# Fitting a nanobody to a putative monooxygenase

A surface that mixes hydrocarbon with charge asks two things of a binder: close-fitting nonpolar side chains to cover the greasy parts, and polar partners for the charges beside them. The target here, a putative monooxygenase from Pseudomonadota, poses this problem with a helical face, nearby strands and charged loops.

Target sequence: MPKPHTVIVVLEARAGKEQALASGLKAVVKPSRSEDTCLEYRLHQNSDNPTQFVLYEQWESREKYQEQFTKLIL

Starting nanobody: QVQLVESGGGLVRPGGSLRLSCAASGSIFGTLIMGWYRQAPGKQRELVARIFYDGDTDYADSVKGRFTISRDNAKNAVYLQMNSLKPEDTAVYYCNAIAIRGPGGNYWGQGTQVTVSS

The two are predicted to dock like this:
Amino acid sequence: MPKPHTVIVVLEARAGKEQALASGLKAVVKPSRSEDTCLEYRLHQNSDNPTQFVLYEQWESREKYQEQFTKLIL
Amino acid sequence: QVQLVESGGGLVRPGGSLRLSCAASGSIFGTLIMGWYRQAPGKQRELVARIFYDGDTDYADSVKGRFTISRDNAKNAVYLQMNSLKPEDTAVYYCNAIAIRGPGGNYWGQGTQVTVSS
């Protein structure tokens, strides 16, 4: 079995865009979890700083992918 | 492999209109934000307009009231209606998409030239 592929996405919304970003992120959680190769798909929002989000993903196959840490300022 | 492909650029006289379109040339999923940036010769690339998944928008002050961004989430497409064009709008316009799936999560098109000249 190929090594699981882990993806960590760090997102930061500008002030006032928290809900706009949250809406987009929430919209992809269920579809992603429903894919057969999805092992984990979790959205986290920092309770002390609601502009900060982390999306933790783990997929069972995709040897060509590398574990990545990506920060997006939106 | 995902690539964004812009179309709709061209030469137009001041006061004219153009409509830019951008679509993915592959599978793209989870586009959180789509938008347009522009770069004039000798200048840094600047945001023109962006649109969030829920339809919320941001515009550069220089284009407010003249440009309108829209998106089609089913097609992962974004559009820019540019009205009342001015010579200072002359630039290469780049499509941008921020998606939560795939390496980097930030995709750019090749650009389309917009020239506003008498």

Residues are numbered sequentially along each chain, without an antibody numbering scheme. All structures and outcomes below are computed predictions about the interface, not measurements.

The starting binder lays F29 and L32 of CDR1, and F52, Y53 and D54 of CDR2, along the target's helical face. Its I33 and I98 meet target L74, while I100 in CDR3 reaches target L25, V28 and L55. Binder D56 and D58 pair with target K17, and binder R101 with target E35.

Each mutant carries two substitutions in the binder and is compared with the parent sequence, the best design up to that point.

## 1. F29→Y + I98→S

For F29→Y + I98→S, predicted binding to the target is much lower. In the parent sequence, F29 rests on target V28 and I98 on target L74, both nonpolar pairings. Each substitution brings a hydroxyl to a greasy contact, which may be costly. The mutant has no reliable pose, so its new contacts are unknown.

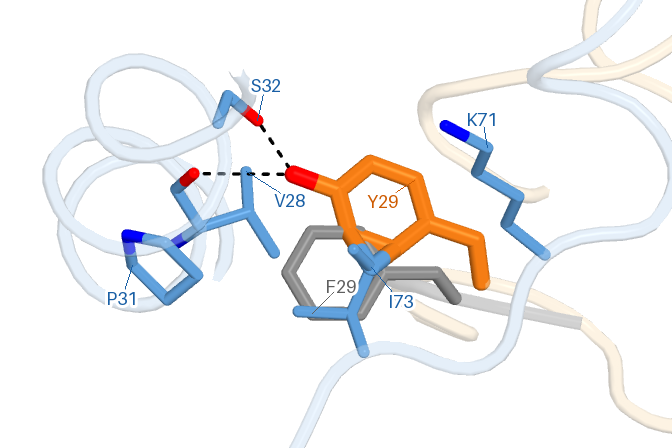
F29→Y near target V28, P31 and S32, with the old side chain gray, the new one orange and target residues blue. These views use one predicted model apiece and draw its polar contacts as dashes; the text follows the consensus of the predictions, so the two can differ.

## 2. L32→S + Y53→G

Looking at L32→S + Y53→G, the computed binding verdict is strongly unfavorable. L32 covers target G24 and L25, and Y53 covers target G24 and A27. Glycine and alanine leave a low patch on a helix that larger binder side chains can fill. Shrinking both probably uncovers it, and the mutant cannot be placed with confidence.

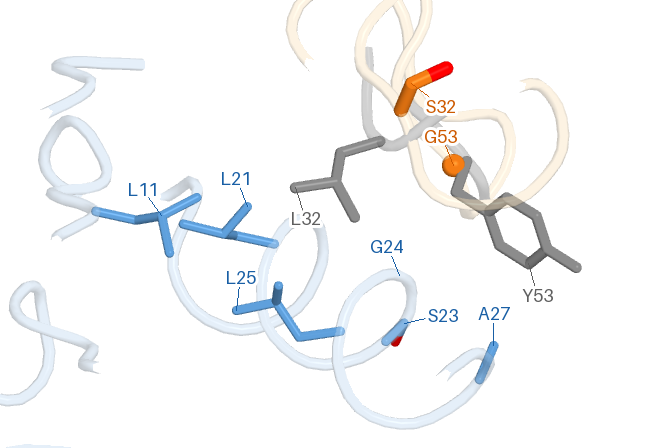
L32→S + Y53→G laid onto the parent's pose, beside target G24, L25 and A27.

## 3. F52→V + Y53→F

According to the prediction, F52→V + Y53→F makes the binder much worse at holding the target. F52 lies against target K17 and A20, where valine would offer less reach and no flat face. Y53→F keeps its ring and loses only a hydroxyl. It looks the milder change, but without a dependable pose or a single substitution to compare, neither can be cleared.

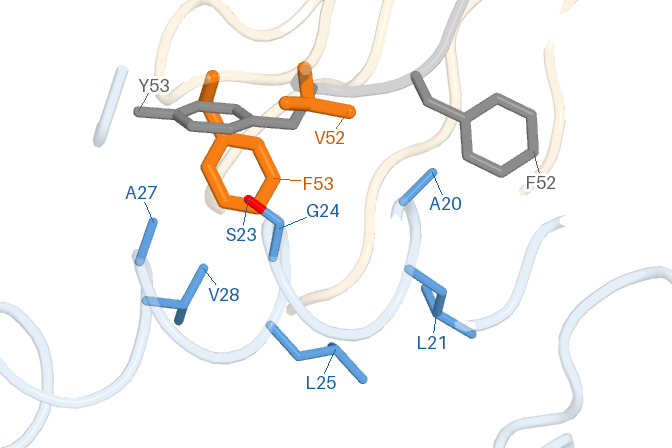
F52→V + Y53→F near target A20, G24 and A27.

## 4. Y53→S + D58→R

For Y53→S + D58→R, modelled binding is far lower. Serine removes the ring over target G24 and A27, while arginine puts a positive charge where D58 forms a salt bridge with target K17. Lost packing and repulsion are both plausible causes, though no trustworthy pose emerges to show either.

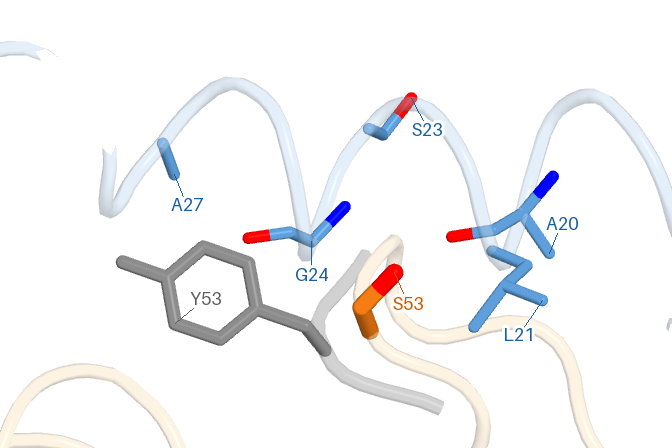
Y53→S laid onto the parent's pose, beside target S23, G24 and A27.

## 5. R50→K + D56→L

Looking at R50→K + D56→L, the predicted verdict is unfavorable. R50 sits near the like charge of target R14, and lysine keeps that charge. Leucine, meanwhile, cannot make the salt bridge that D56 has with target K17. The mutant may therefore give up an attraction without relieving a repulsion; its placement is uncertain.

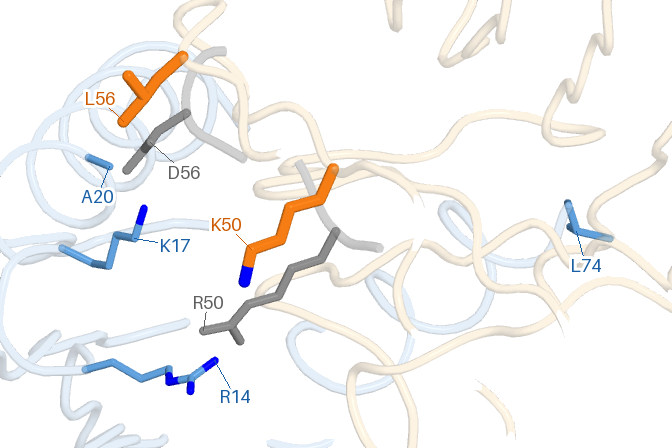
R50→K + D56→L near target R14, K17 and A20.

## 6. R50→F + I100→H

The prediction is that R50→F + I100→H leaves the binder much worse at holding the target. Phenylalanine removes the positive charge near target R14, but histidine brings a polar ring to the spot where I100 nestles among target L25, V28 and L55. Such a pocket usually suits an aliphatic side chain. With no settled pose, any benefit at position 50 is hidden.

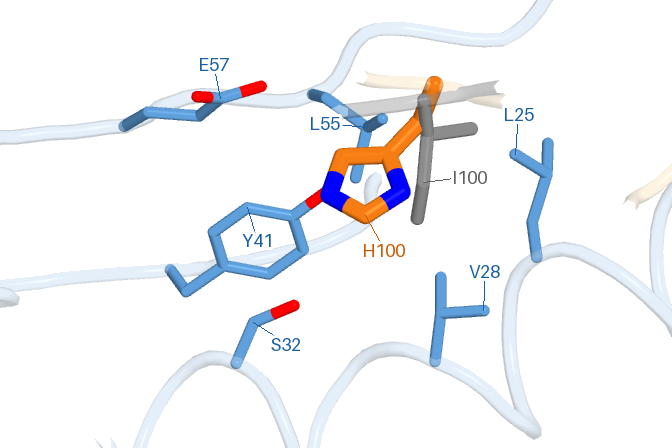
I100→H among target L25, V28 and L55.

## 7. L32→H + R50→S

For L32→H + R50→S, expected binding drops sharply. Serine also removes the like charge near target R14, while histidine replaces the leucine on target G24 and L25. Burying polar nitrogens there could outweigh any electrostatic relief, or R50 may do something useful that its contacts do not reveal. The model finds no convincing arrangement.

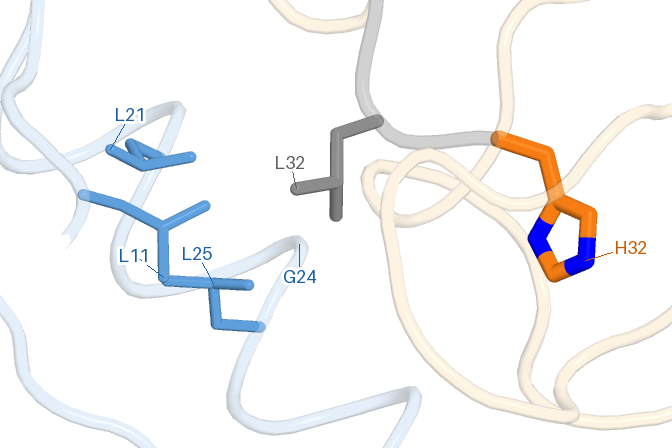
L32→H beside target L21, G24 and L25.

## 8. F29→Y + I33→G

Looking at F29→Y + I33→G, the modelled verdict is strongly unfavorable. Tyrosine again adds a hydroxyl to the ring that meets target V28. Glycine deletes the side chain resting on target L74 and may loosen CDR1. The pose is unreliable, and since both F29→Y mutants also strip an isoleucine, the tyrosine's own effect stays open.

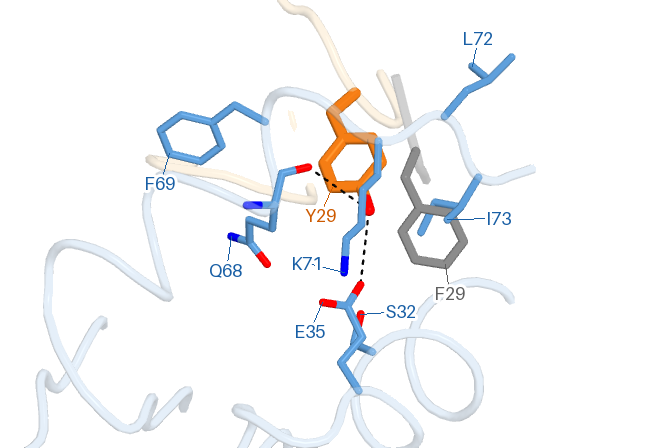
F29→Y near target S32, F69 and K71.

## 9. L32→H + F52→L

According to the prediction, L32→H + F52→L greatly weakens the binder's hold. Histidine again brings polarity to target G24 and L25. Leucine keeps position 52 nonpolar but lacks the broad ring that lies along target K17 and A20. No firm pose results, so poor fit at either place is only an inference.

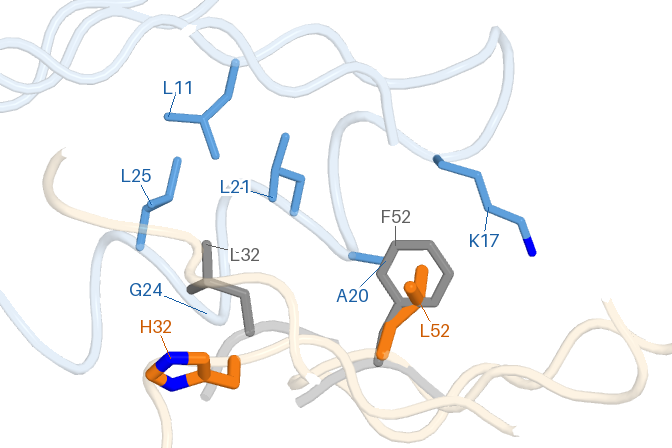
L32→H + F52→L laid onto the parent's pose, beside target K17, A20, G24 and L25.

## 10. F52→L + D56→P

For F52→L + D56→P, computed binding is much lower. Both original residues attend to target K17: F52 packs against it, and D56 pairs with its charge. Proline cannot form that salt bridge and may also distort CDR2. The lysine probably loses two good partners at once, and the mutant's position is unresolved.

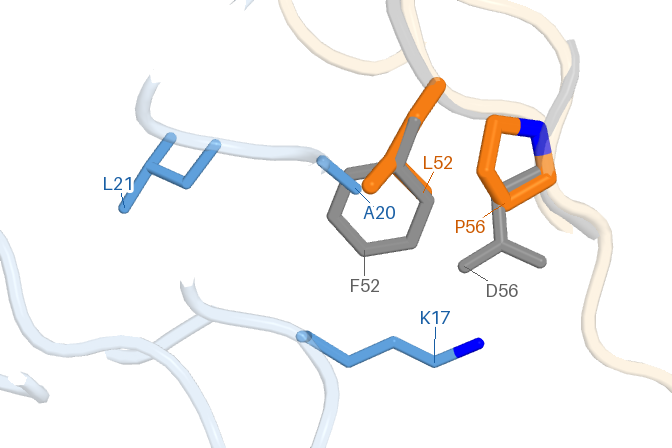
F52→L + D56→P laid onto the parent's pose, beside target K17, A20 and L21.

## 11. D54→E + R101→K

Looking at D54→E + R101→K, the predicted verdict is unfavorable. D54 touches target A20 and S23, while R101 bridges to target E35 and lies against target W59. Both substitutions preserve charge, yet the pose becomes doubtful. Glutamate may be too long for its place, and lysine lacks the flat guanidinium group that can both stack and share several hydrogen bonds.

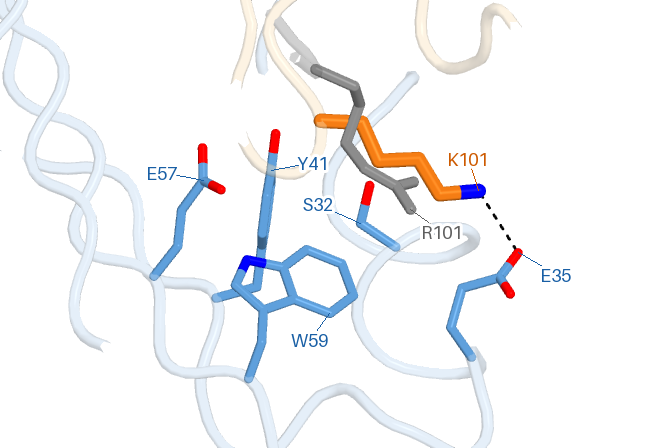
R101→K near target E35, Y41 and W59.

## 12. G30→V + D54→S

According to the prediction, G30→V + D54→S makes the binder better at holding the target. G30 only grazes target V28, whereas valine packs against it. S54 keeps the contact with target A20 but gives up S23, and binder D56 now also meets A20. Added nonpolar contact and a smaller, neutral residue against the helix could each contribute. Both substitutions enter the parent sequence.

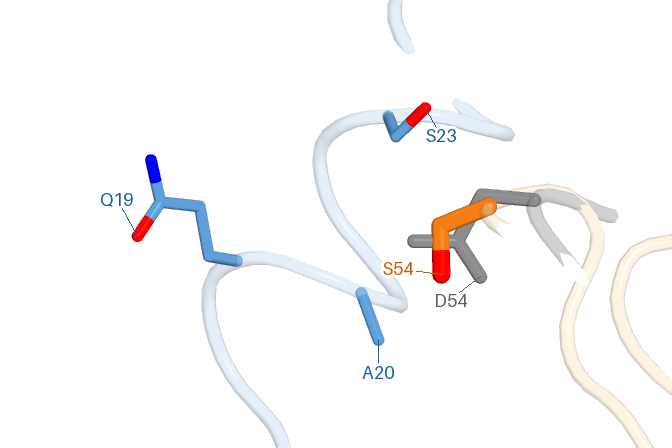
D54→S beside target Q19, A20 and S23.

## 13. S54→R + I98→Y

For S54→R + I98→Y, predicted binding is lower. Arginine touches target S23 in place of A20. I98, which in this parent merely brushes target L72 and L74, becomes a tyrosine that packs on L74. That added contact does not rescue the mutant. A long, charged residue may fit poorly at position 54, but the contacts do not settle the cause.

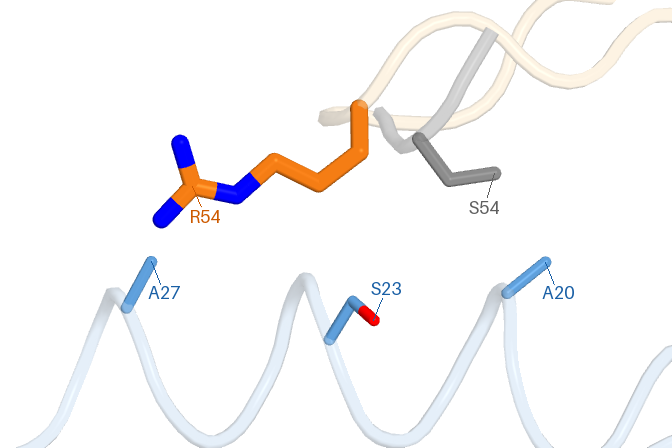
S54→R beside target A20, S23 and A27.

## 14. L32→F + G102→R

Looking at L32→F + G102→R, the computed verdict is strongly unfavorable. Phenylalanine is nonpolar like leucine, but may be too bulky against target G24 and L25. G102 has no lasting target contact, though its flexibility may help shape CDR3 beside R101. No credible pose is available to test either idea.

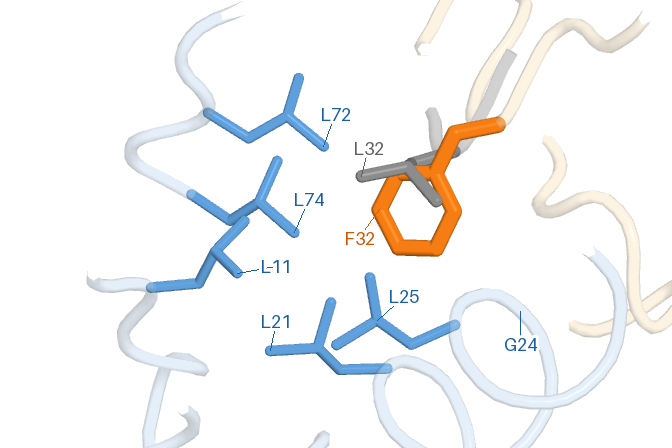
L32→F near target L21, G24 and L25.

## 15. F52→I + I98→N

The model predicts that F52→I + I98→N makes the binder far worse at holding the target. Isoleucine, like valine and leucine before it, removes the ring from target K17 and A20. Asparagine puts an amide near target L72 and L74. The complex is again poorly defined, and the pattern suggests, without isolating it, that position 52 needs more than greasiness.

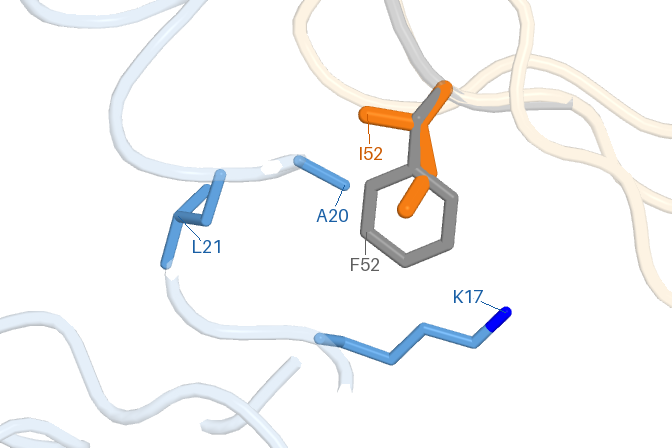
F52→I laid onto the parent's pose, beside target K17, A20 and L21.

## 16. G104→S + G105→N

For G104→S + G105→N, predicted binding is much higher. Neither CDR3 glycine has a steady contact with the target. S104 still has none, but N105 packs against target L72, and binder T57 gains a backbone hydrogen bond to target K17. Replacing two glycines may also steady the loop, which could explain so large a gain from modest new contact. Both substitutions join the parent sequence.

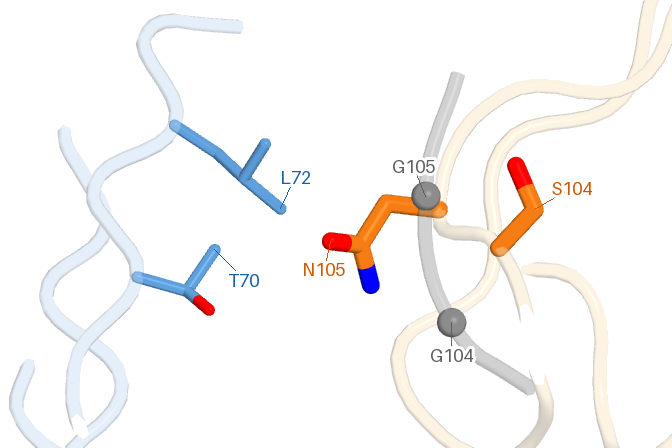
G104→S + G105→N near target T70 and L72.

## 17. R101→Y + P103→R

Looking at R101→Y + P103→R, the modelled verdict is strongly unfavorable. In the current parent, R101 forms salt bridges with target E35 and E63, hydrogen-bonds to S32 and packs against Y41 and W59. Tyrosine barely reaches E35, and the binder shifts. R103 trades proline's contact with target Y65 for packing on W59 and E63, a salt bridge to E63, and hydrogen bonds to Q66 and the S61 backbone. These new bonds apparently cannot replace the original network.

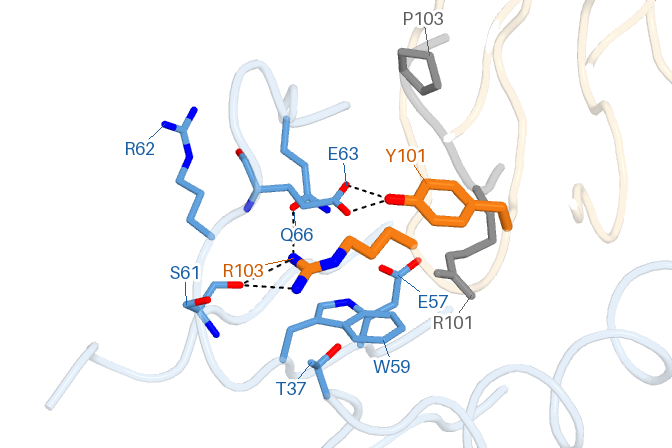
R101→Y + P103→R near target W59, S61, E63 and Q66.

## 18. V30→S + R101→Y

According to the prediction, V30→S + R101→Y makes the binder much worse at holding the target. Serine loses valine's packing on target V28 and only skims P31. Y101 rests on target W59 and Y65 but makes no salt bridges. As the pose moves, binder F52 gains contact with target L21 and binder D58 packs on K17, while F29 leaves target V28 and P31. Aromatic packing seems a poor exchange for charge pairing, though the weakened CDR1 contact may matter too.

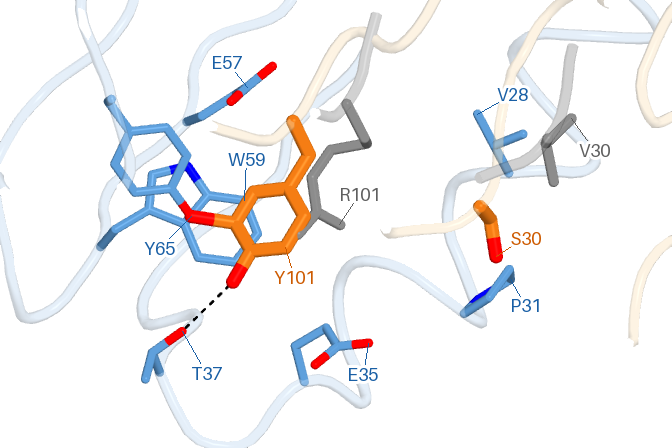
V30→S + R101→Y near target V28, P31, E35, W59 and Y65.

## 19. F29→W + R101→Y

For F29→W + R101→Y, expected binding is far lower, and no secure pose is found. Tryptophan enlarges the ring that sits on target V28 and P31, while tyrosine again removes the partner of target E35 and E63. Every R101→Y mutant fares badly, which points toward the arginine, although each carries a second substitution.

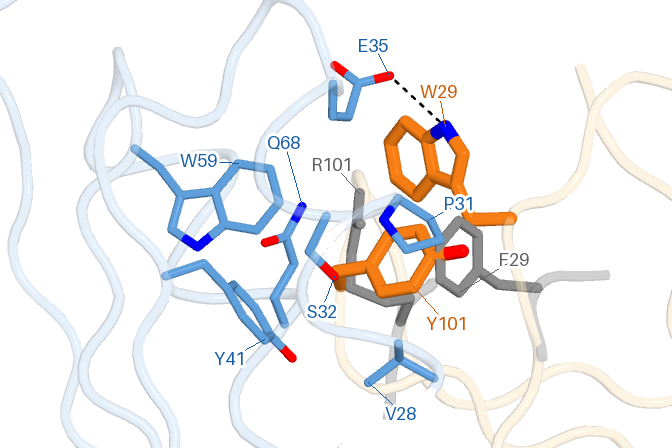
F29→W + R101→Y near target V28, P31, E35 and W59.

## What this target wants from a binder

The best design is mutant 16, which carries G30→V + D54→S + G104→S + G105→N. It is predicted to bind far better than the start, with a confidently modelled interface.

Final nanobody: QVQLVESGGGLVRPGGSLRLSCAASGSIFVTLIMGWYRQAPGKQRELVARIFYSGDTDYADSVKGRFTISRDNAKNAVYLQMNSLKPEDTAVYYCNAIAIRGPSNNYWGQGTQVTVSS

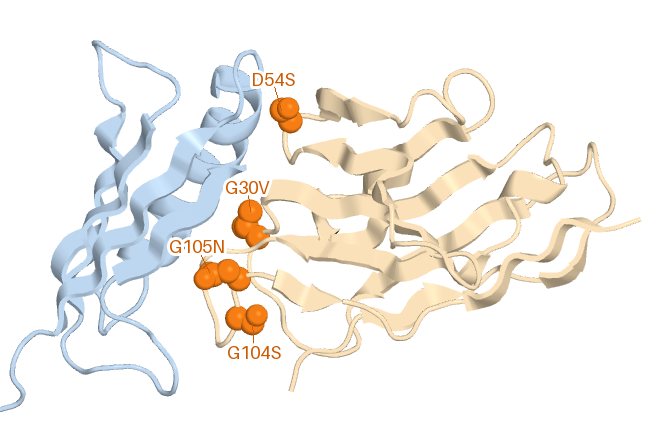
The final complex, with the target pale blue, the binder pale orange and the side chains that differ from the start as orange spheres.

Because substitutions always come in pairs, preferences at single positions are inferences. Along the target's helical face, the predictions favor close nonpolar cover: binder F29 and V30 on V28, L32 on G24 and L25, aromatic rings at 52 and 53, and a small neutral residue at 54 beside A20. Toward the strands, they favor isoleucines at binder positions 33, 98 and 100, meeting target L74 and L55, and S104 and N105 in place of glycines, with N105 reaching target L72.

At the charged edges, the predictions favor binder aspartates at 56 and 58 for target K17, and arginine at 101, which pairs with target E35 and E63 while lying against Y41 and W59. They weigh against polar or shrunken side chains at the greasy contacts, extra bulk at 32, long charged residues at 54, and the loss of those salt bridges, even when new contacts appear in exchange.